User: The target is a YCII-related domain-containing protein from Siphonobacter, possibly just one domain: MQYYIQAYDFTDENALIRRMQARPAHLQRMRELKQAGHFIMGGAILSDAGAMIGSVIIMDFPEEFMLMKWLETEPYLLEKVWDRIEIKPFRQAEV

The starting binder is a nanobody, numbered sequentially along its chain: QVQLVESGGGLVQAGGSLRLSCAVSGRISSRSFMGWFRQAPGKEREFVATIARQSDLRLYADSVKGRFTISRDTAKNMVFLQMNSLKIEDTALYYCAVLPDIRFFRYYDESEYKYWGQGTQVTVSS

Co-folded model of the target and the binder:
Amino acid sequence: MQYYIQAYDFTDENALIRRMQARPAHLQRMRELKQAGHFIMGGAILSDAGAMIGSVIIMDFPEEFMLMKWLETEPYLLEKVWDRIEIKPFRQAEV
Amino acid sequence: QVQLVESGGGLVQAGGSLRLSCAVSGRISSRSFMGWFRQAPGKEREFVATIARQSDLRLYADSVKGRFTISRDTAKNMVFLQMNSLKIEDTALYYCAVLPDIRFFRYYDESEYKYWGQGTQVTVSS
Repeated sequence: MQYYIQAYDFTDENALIRRMQARPAHLQRMRELKQAGHFIMGGAILSDAGAMIGSVIIMDFPEEFMLMKWLETEPYLLEKVWDRIEIKPFRQAEV
Repeated sequence: QVQLVESGGGLVQAGGSLRLSCAVSGRISSRSFMGWFRQAPGKEREFVATIARQSDLRLYADSVKGRFTISRDTAKNMVFLQMNSLKIEDTALYYCAVLPDIRFFRYYDESEYKYWGQGTQVTVSS
């Protein structure tokens, strides 16, 4: 099952600093999930001024509990980068 | 339908420890979070900790991180809060709560939690 994850960051004055500090570990985790066949695509949501303010990620897991296992180690969740998180089943269009 | 009953509160000296328990009766989704909030006299209710029902995802308020540990027993449908190195500022009524679905959440926001217990009092003395 594919999953759509949309998250928006906290908006306090230190939120972007926390994101930048956690980002190397986040990207390393994404590379590991990609090698395991779970990460499909993702990236930062940008403000009109080009600042990172959130994330969109498409993941493919055979079972929902594996998504929850990923979140146990997700640096953006653990280091309080992501404020609001939305998770939905997803079907990628074939084009 | 879903009911939550807290226990384990009491009076303890600063620096001491307590373990809170919450028994959850009724059916909750495997996608739920089970968490703890607290309310000190004259203050707003605030987030303490939450744990996913299906995994070991644990999330803590900054004020308790490193001192409190949330855990669960899925077979008994229970959630626990181990509170160590207690401070006078930890004095509050502690509530167990359930966030029923991870499809959309701010894990620290009490408005996301649908089911609530009556609370158990924790009093920390000097």

Where do they meet?

Expert: The nanobody's CDR loops face the target's helical region from Glu64 to Glu79, the strand from Asp83 to Lys88, and nearby loops. These structures and all the binding effects are model predictions, so experiments might disagree.

User: The binder's Ala52, in CDR2, only grazes target Met68. Rate Ala52→Leu as positive, negative, or null for affinity.

Expert: Positive, most likely, so it is kept. Leucine rests against Met68, as binder Arg31 now does, although binder Asp62 packs less against target Lys80. The longer hydrophobic side chain probably fills space beside the methionine.

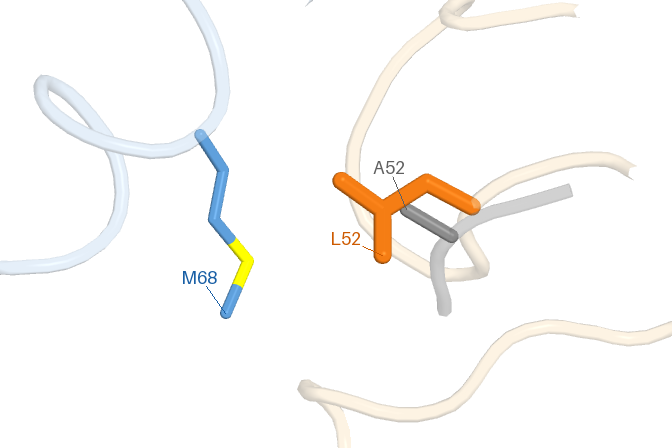
Ala52→Leu beside target Met68, with the old side chain gray, the new one orange and the target blue. Dashes in these pictures mark polar contacts in a single prediction; a bond that most other predictions lack is treated as absent in the text.

User: Arg31 in CDR1 contacts target Met68 and salt-bridges to Glu64, while Phe104 in CDR3 lies against target Glu86. Does Arg31→Lys + Phe104→Tyr compromise recognition?

Expert: Yes, predicted recognition suffers, and the pair is dropped. Lysine retains arginine's contacts, and tyrosine adds packing and a hydrogen bond to target Arg84, so the contacts don't explain the loss.

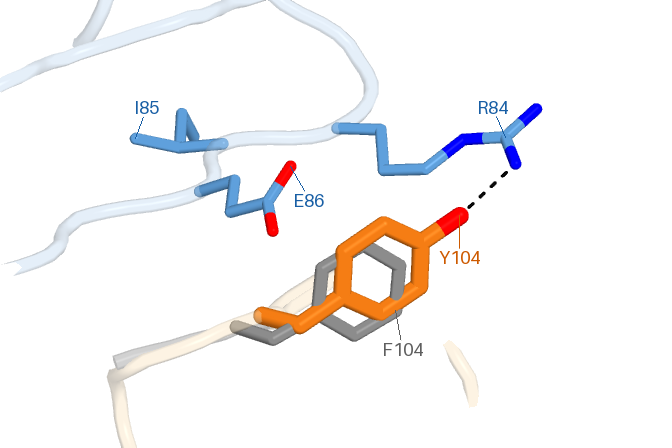
Phe104→Tyr with target Arg84, Ile85 and Glu86.

User: Tyr108 in CDR3 touches target Phe10 and hydrogen-bonds to Asp83. Could Tyr108→His weaken the interaction?

Expert: Unlikely; it is predicted to strengthen it and is carried forward. Histidine keeps both contacts, while binder Leu57 and Tyr107 loosen from target Leu77. The smaller polar ring may simply fit better.

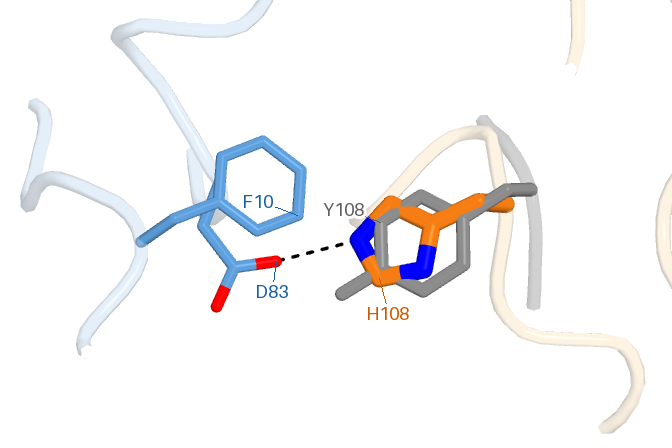
Tyr108→His with target Phe10 and Asp83.

User: Tyr107 in CDR3 now only brushes target Phe10, Leu77, Lys80 and Trp82. Is complex formation favoured or disfavoured by Tyr107→Asn?

Expert: Strongly disfavoured in the prediction, with no reliable binding arrangement emerging. The ring may cover this largely hydrophobic patch or brace CDR3 in a way that small, polar asparagine cannot.

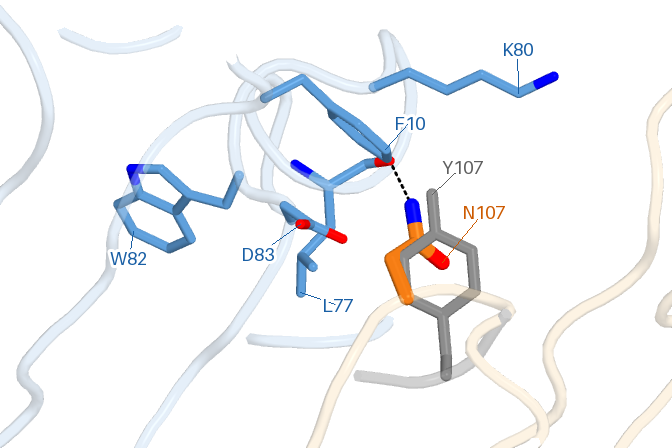
Tyr107→Asn with target Phe10, Leu77, Lys80, Trp82 and Asp83.

User: In CDR3, Arg103 makes a backbone-to-backbone hydrogen bond with target Ile87, and Glu112 has no lasting target contact. Suppose Arg103→Gly + Glu112→Leu were introduced. What would happen to binding?

Expert: It would likely improve, and both join the best design so far. The backbone bond needs no side chain and survives, while Leu112 stays off the interface. Binder Phe105 gains target Leu77, and Phe104 eases off target Glu86. The loop may settle differently, but neither mutation can be credited alone.

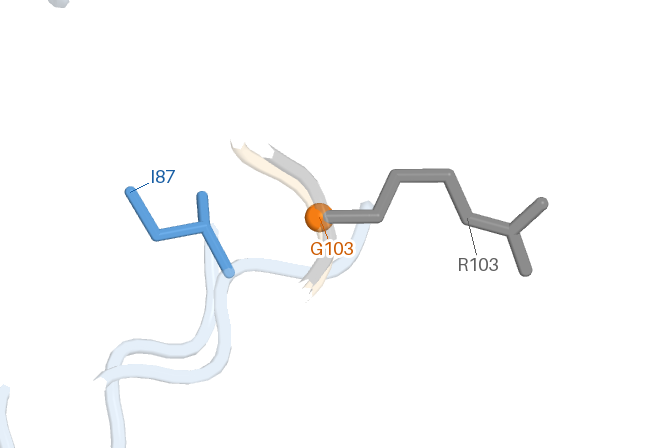
Arg103→Gly beside target Ile87.

User: Arg31 still holds target Glu64 and Met68, and Gly103 bonds to target Ile87. Briefly: Arg31→Asp + Gly103→Ala and binding?

Expert: Predicted to impair it severely, leaving the binder's placement uncertain. Aspartate would face Glu64 with a like charge, a plausible cause, though alanine may contribute.

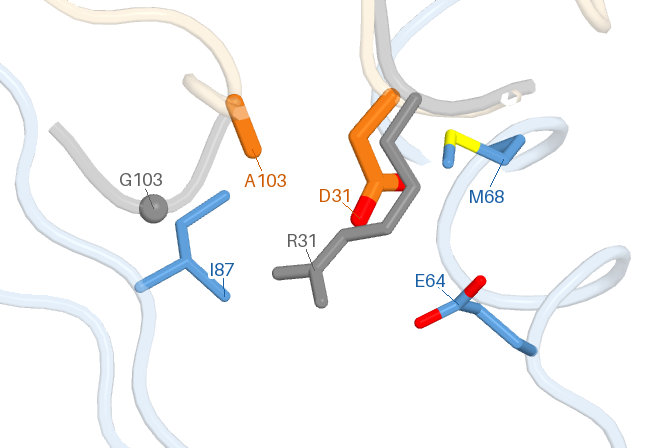
Arg31→Asp + Gly103→Ala laid onto the earlier design's pose, with target Glu64, Met68 and Ile87.

User: Ser55 in CDR2 sits against target Met68. How does Ser55→Lys rate for affinity?

Expert: Negative, most likely. Lysine also reaches target Phe65, Lys69 and Glu72, and binder Leu57 regains target Leu77. Despite the added contact, a long side chain may crowd this helix.

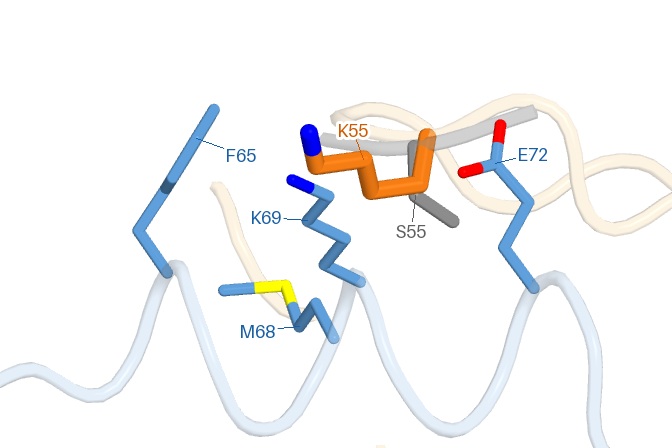
Ser55→Lys with target Phe65, Met68, Lys69 and Glu72.

User: Phe104 now just skims target Ile85 and Glu86. Does Phe104→Tyr alone compromise recognition?

Expert: No, predicted recognition is essentially unaffected, and phenylalanine stays. Tyrosine leans on target Arg84 without evident benefit. That casts suspicion on Arg31→Lys in the earlier pair, although the surrounding design has changed.

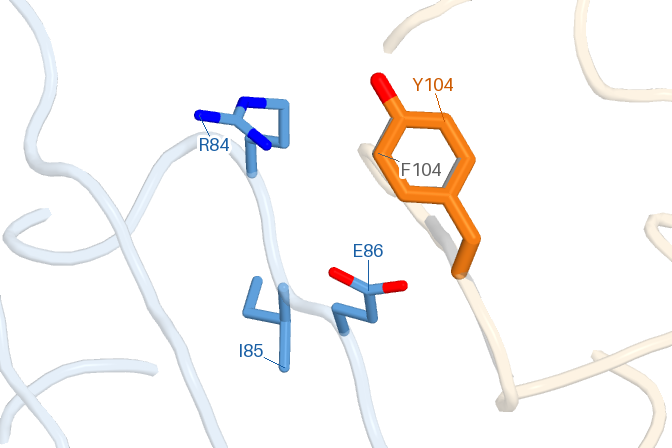
Phe104→Tyr with target Arg84, Ile85 and Glu86.

User: Ser55 touches target Met68, while Arg106 in CDR3 lies along target Arg84 and salt-bridges to Asp83. Could Ser55→Leu + Arg106→Asn weaken the interaction?

Expert: Yes, it likely weakens it greatly. Leucine spreads onto target Phe65 and Lys69, and asparagine keeps the packing but offers Asp83 only a hydrogen bond. Binder Asp56 packs less on target Glu72, while Phe104 regains target Glu86. Both crowding and the lost salt bridge could matter.

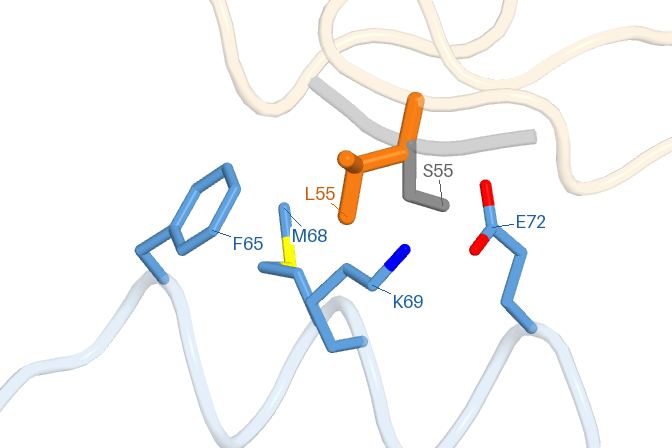
Ser55→Leu with target Phe65, Met68, Lys69 and Glu72.

User: In CDR2, Arg53 has no consistent target contact and Gln54 hardly reaches target Met68. Does Arg53→Trp + Gln54→Gly favour or disfavour complex formation?

Expert: It is predicted to favour it, and both are kept. Neither residue gains a contact, so the reason is unclear; the pair might help shape CDR2.

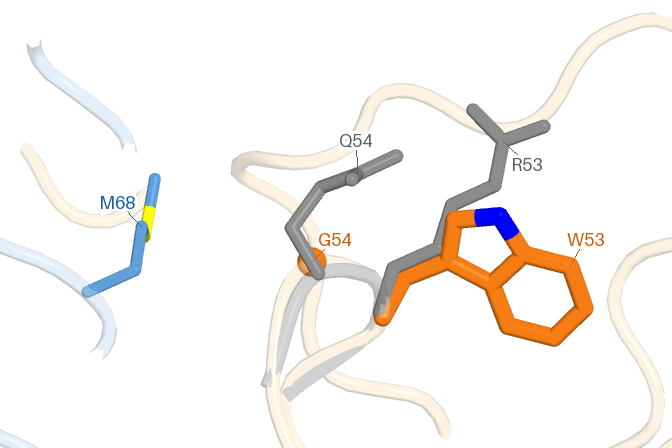
Arg53→Trp + Gln54→Gly near target Met68.

User: Phe104 now rests on target Arg84. What would Phe104→Tyr do in this design?

Expert: Probably little at all, so it isn't adopted. Tyrosine lightly touches target Arg84, Ile85 and Glu86, and its hydroxyl seems to add nothing useful.

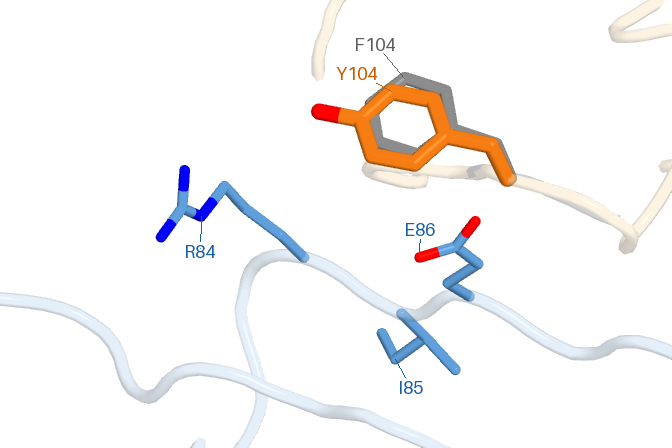
Phe104→Tyr beside target Arg84, Ile85 and Glu86.

User: Leu59 in CDR2 nestles against target Leu77 and Leu78. Briefly: Leu59→Ile and binding?

Expert: No appreciable effect is predicted, and leucine stays. Isoleucine only grazes Leu77, suggesting that hydrophobic character matters more here than exact fit.

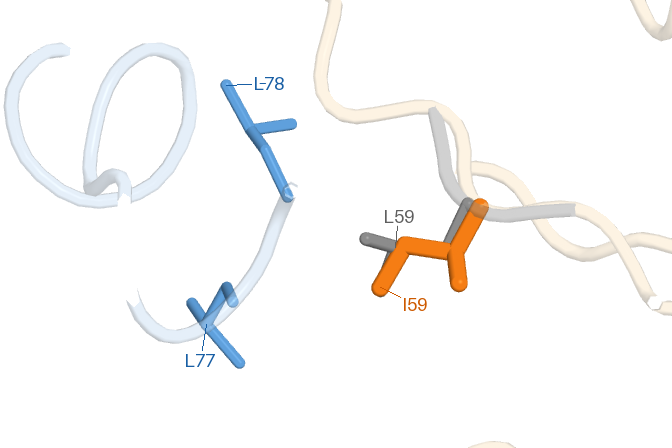
Leu59→Ile with target Leu77 and Leu78.

User: Gly103 bonds to target Ile87, and His108 meets target Phe10 and Asp83. Rate Gly103→Arg + His108→Tyr for affinity.

Expert: Negative, most likely. Both starting residues return with the hydrogen bonds intact, and tyrosine adds packing on Asp83. The contacts don't account for the decline, but it agrees with the earlier preference for histidine.

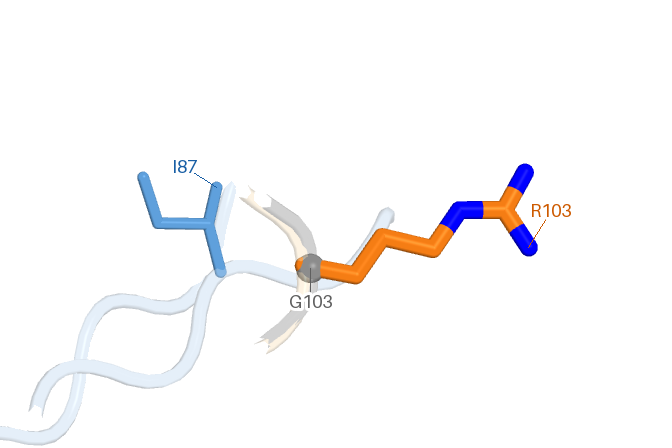
Gly103→Arg beside target Ile87.

User: With Leu59 on target Leu77 and Leu78, and Gly103 paired with target Ile87, does Leu59→Asn + Gly103→Phe compromise recognition?

Expert: Yes, severely, according to the prediction. Asparagine trades hydrophobic packing for a hydrogen bond to Leu77's backbone. Phenylalanine keeps the backbone bond and presses on Ile87, while binder Ser30 and Phe104 gain target Met68 and Glu86, respectively. Lost leucine packing or added bulk at 103 could outweigh those gains.

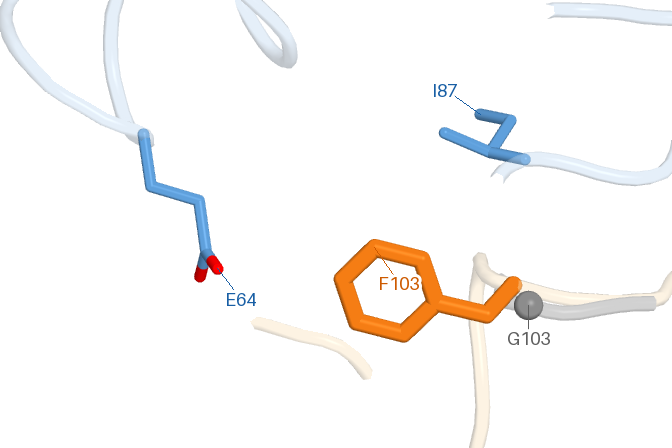
Gly103→Phe with target Glu64 and Ile87.

User: Arg106 still pairs with target Asp83 and lies along Arg84. Could Arg106→Asp weaken the interaction?

Expert: Yes, a large loss is predicted. Aspartate loses Arg84 and puts a negative charge beside Asp83, probably turning attraction into repulsion. This single mutation shows the importance of position 106 more cleanly than the asparagine pair.

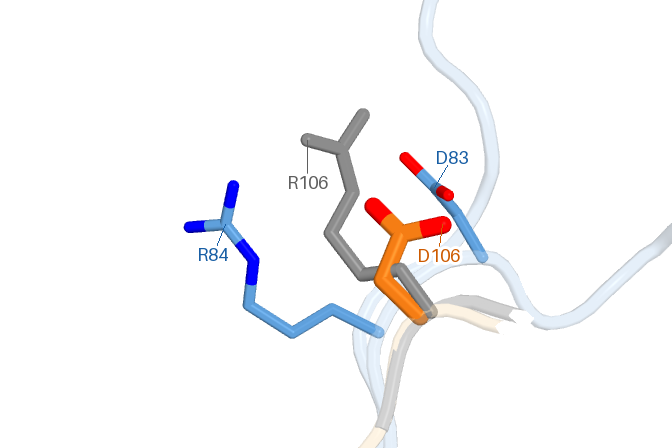
Arg106→Asp with target Asp83 and Arg84.

User: Arg31 engages target Glu64 and Met68, and His108 engages target Phe10 and Asp83. Is complex formation favoured by Arg31→Tyr + His108→Gly?

Expert: It is computed to be strongly disfavoured. Tyrosine keeps the packing but replaces the Glu64 salt bridge with a hydrogen bond. Glycine loses both partners, and binder Leu59 slips off target Leu77. Either mutation could be responsible.

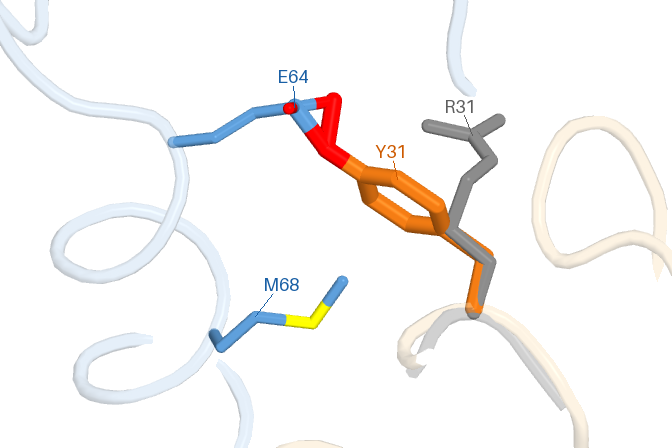
Arg31→Tyr with target Glu64 and Met68.

User: Ile102 in CDR3 lies against target Met68. Suppose Ile102→Ser were introduced. What would happen?

Expert: Binding would probably weaken. Serine leaves Met68 and only brushes target Lys88, although binder Leu57 regains target Leu77. The methionine apparently needs that hydrophobic cover.

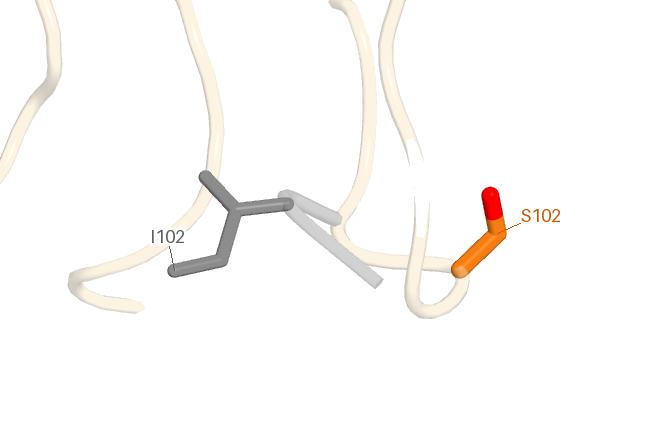
Ile102→Ser with the old binder laid onto the new pose, where no target residue is close enough to be drawn.

User: Which design is best overall?

Expert: The one carrying Ala52→Leu + Arg53→Trp + Gln54→Gly + Arg103→Gly + Tyr108→His + Glu112→Leu. Its interface is modelled confidently, and its predicted binding is far better than the starting design's: QVQLVESGGGLVQAGGSLRLSCAVSGRISSRSFMGWFRQAPGKEREFVATILWGSDLRLYADSVKGRFTISRDTAKNMVFLQMNSLKIEDTALYYCAVLPDIGFFRYHDESLYKYWGQGTQVTVSS

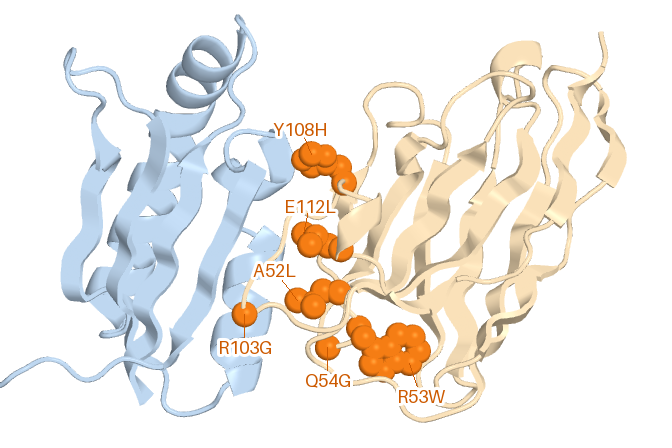
The whole final complex, with the target pale blue, the binder pale orange and side chains that differ from the start as orange spheres.

User: What does this target want from a binder?

Expert: The predictions favour hydrophobic cover on its helical region: binder Leu52 and Ile102 on target Met68, Leu57 on target Leu71, and leucine or isoleucine at 59 near target Leu77. They also favour arginines at binder positions 31 and 106, facing target Glu64 and Asp83.

Along the strand, binder Gly103 and Phe105 pair through their backbones with target Ile87 and Ile85. The preferred CDR3 has either phenylalanine or tyrosine at 104, tyrosine at 107, and histidine at 108 against target Phe10 and Asp83. Trp53, Gly54, Gly103 and Leu112 are supported only as parts of pairs.

The predictions argue against an acidic residue at 106 and probably 31, larger side chains at 55, and small polar replacements at 102, 107 and possibly 59. Extra contacts alone don't reliably improve predicted binding.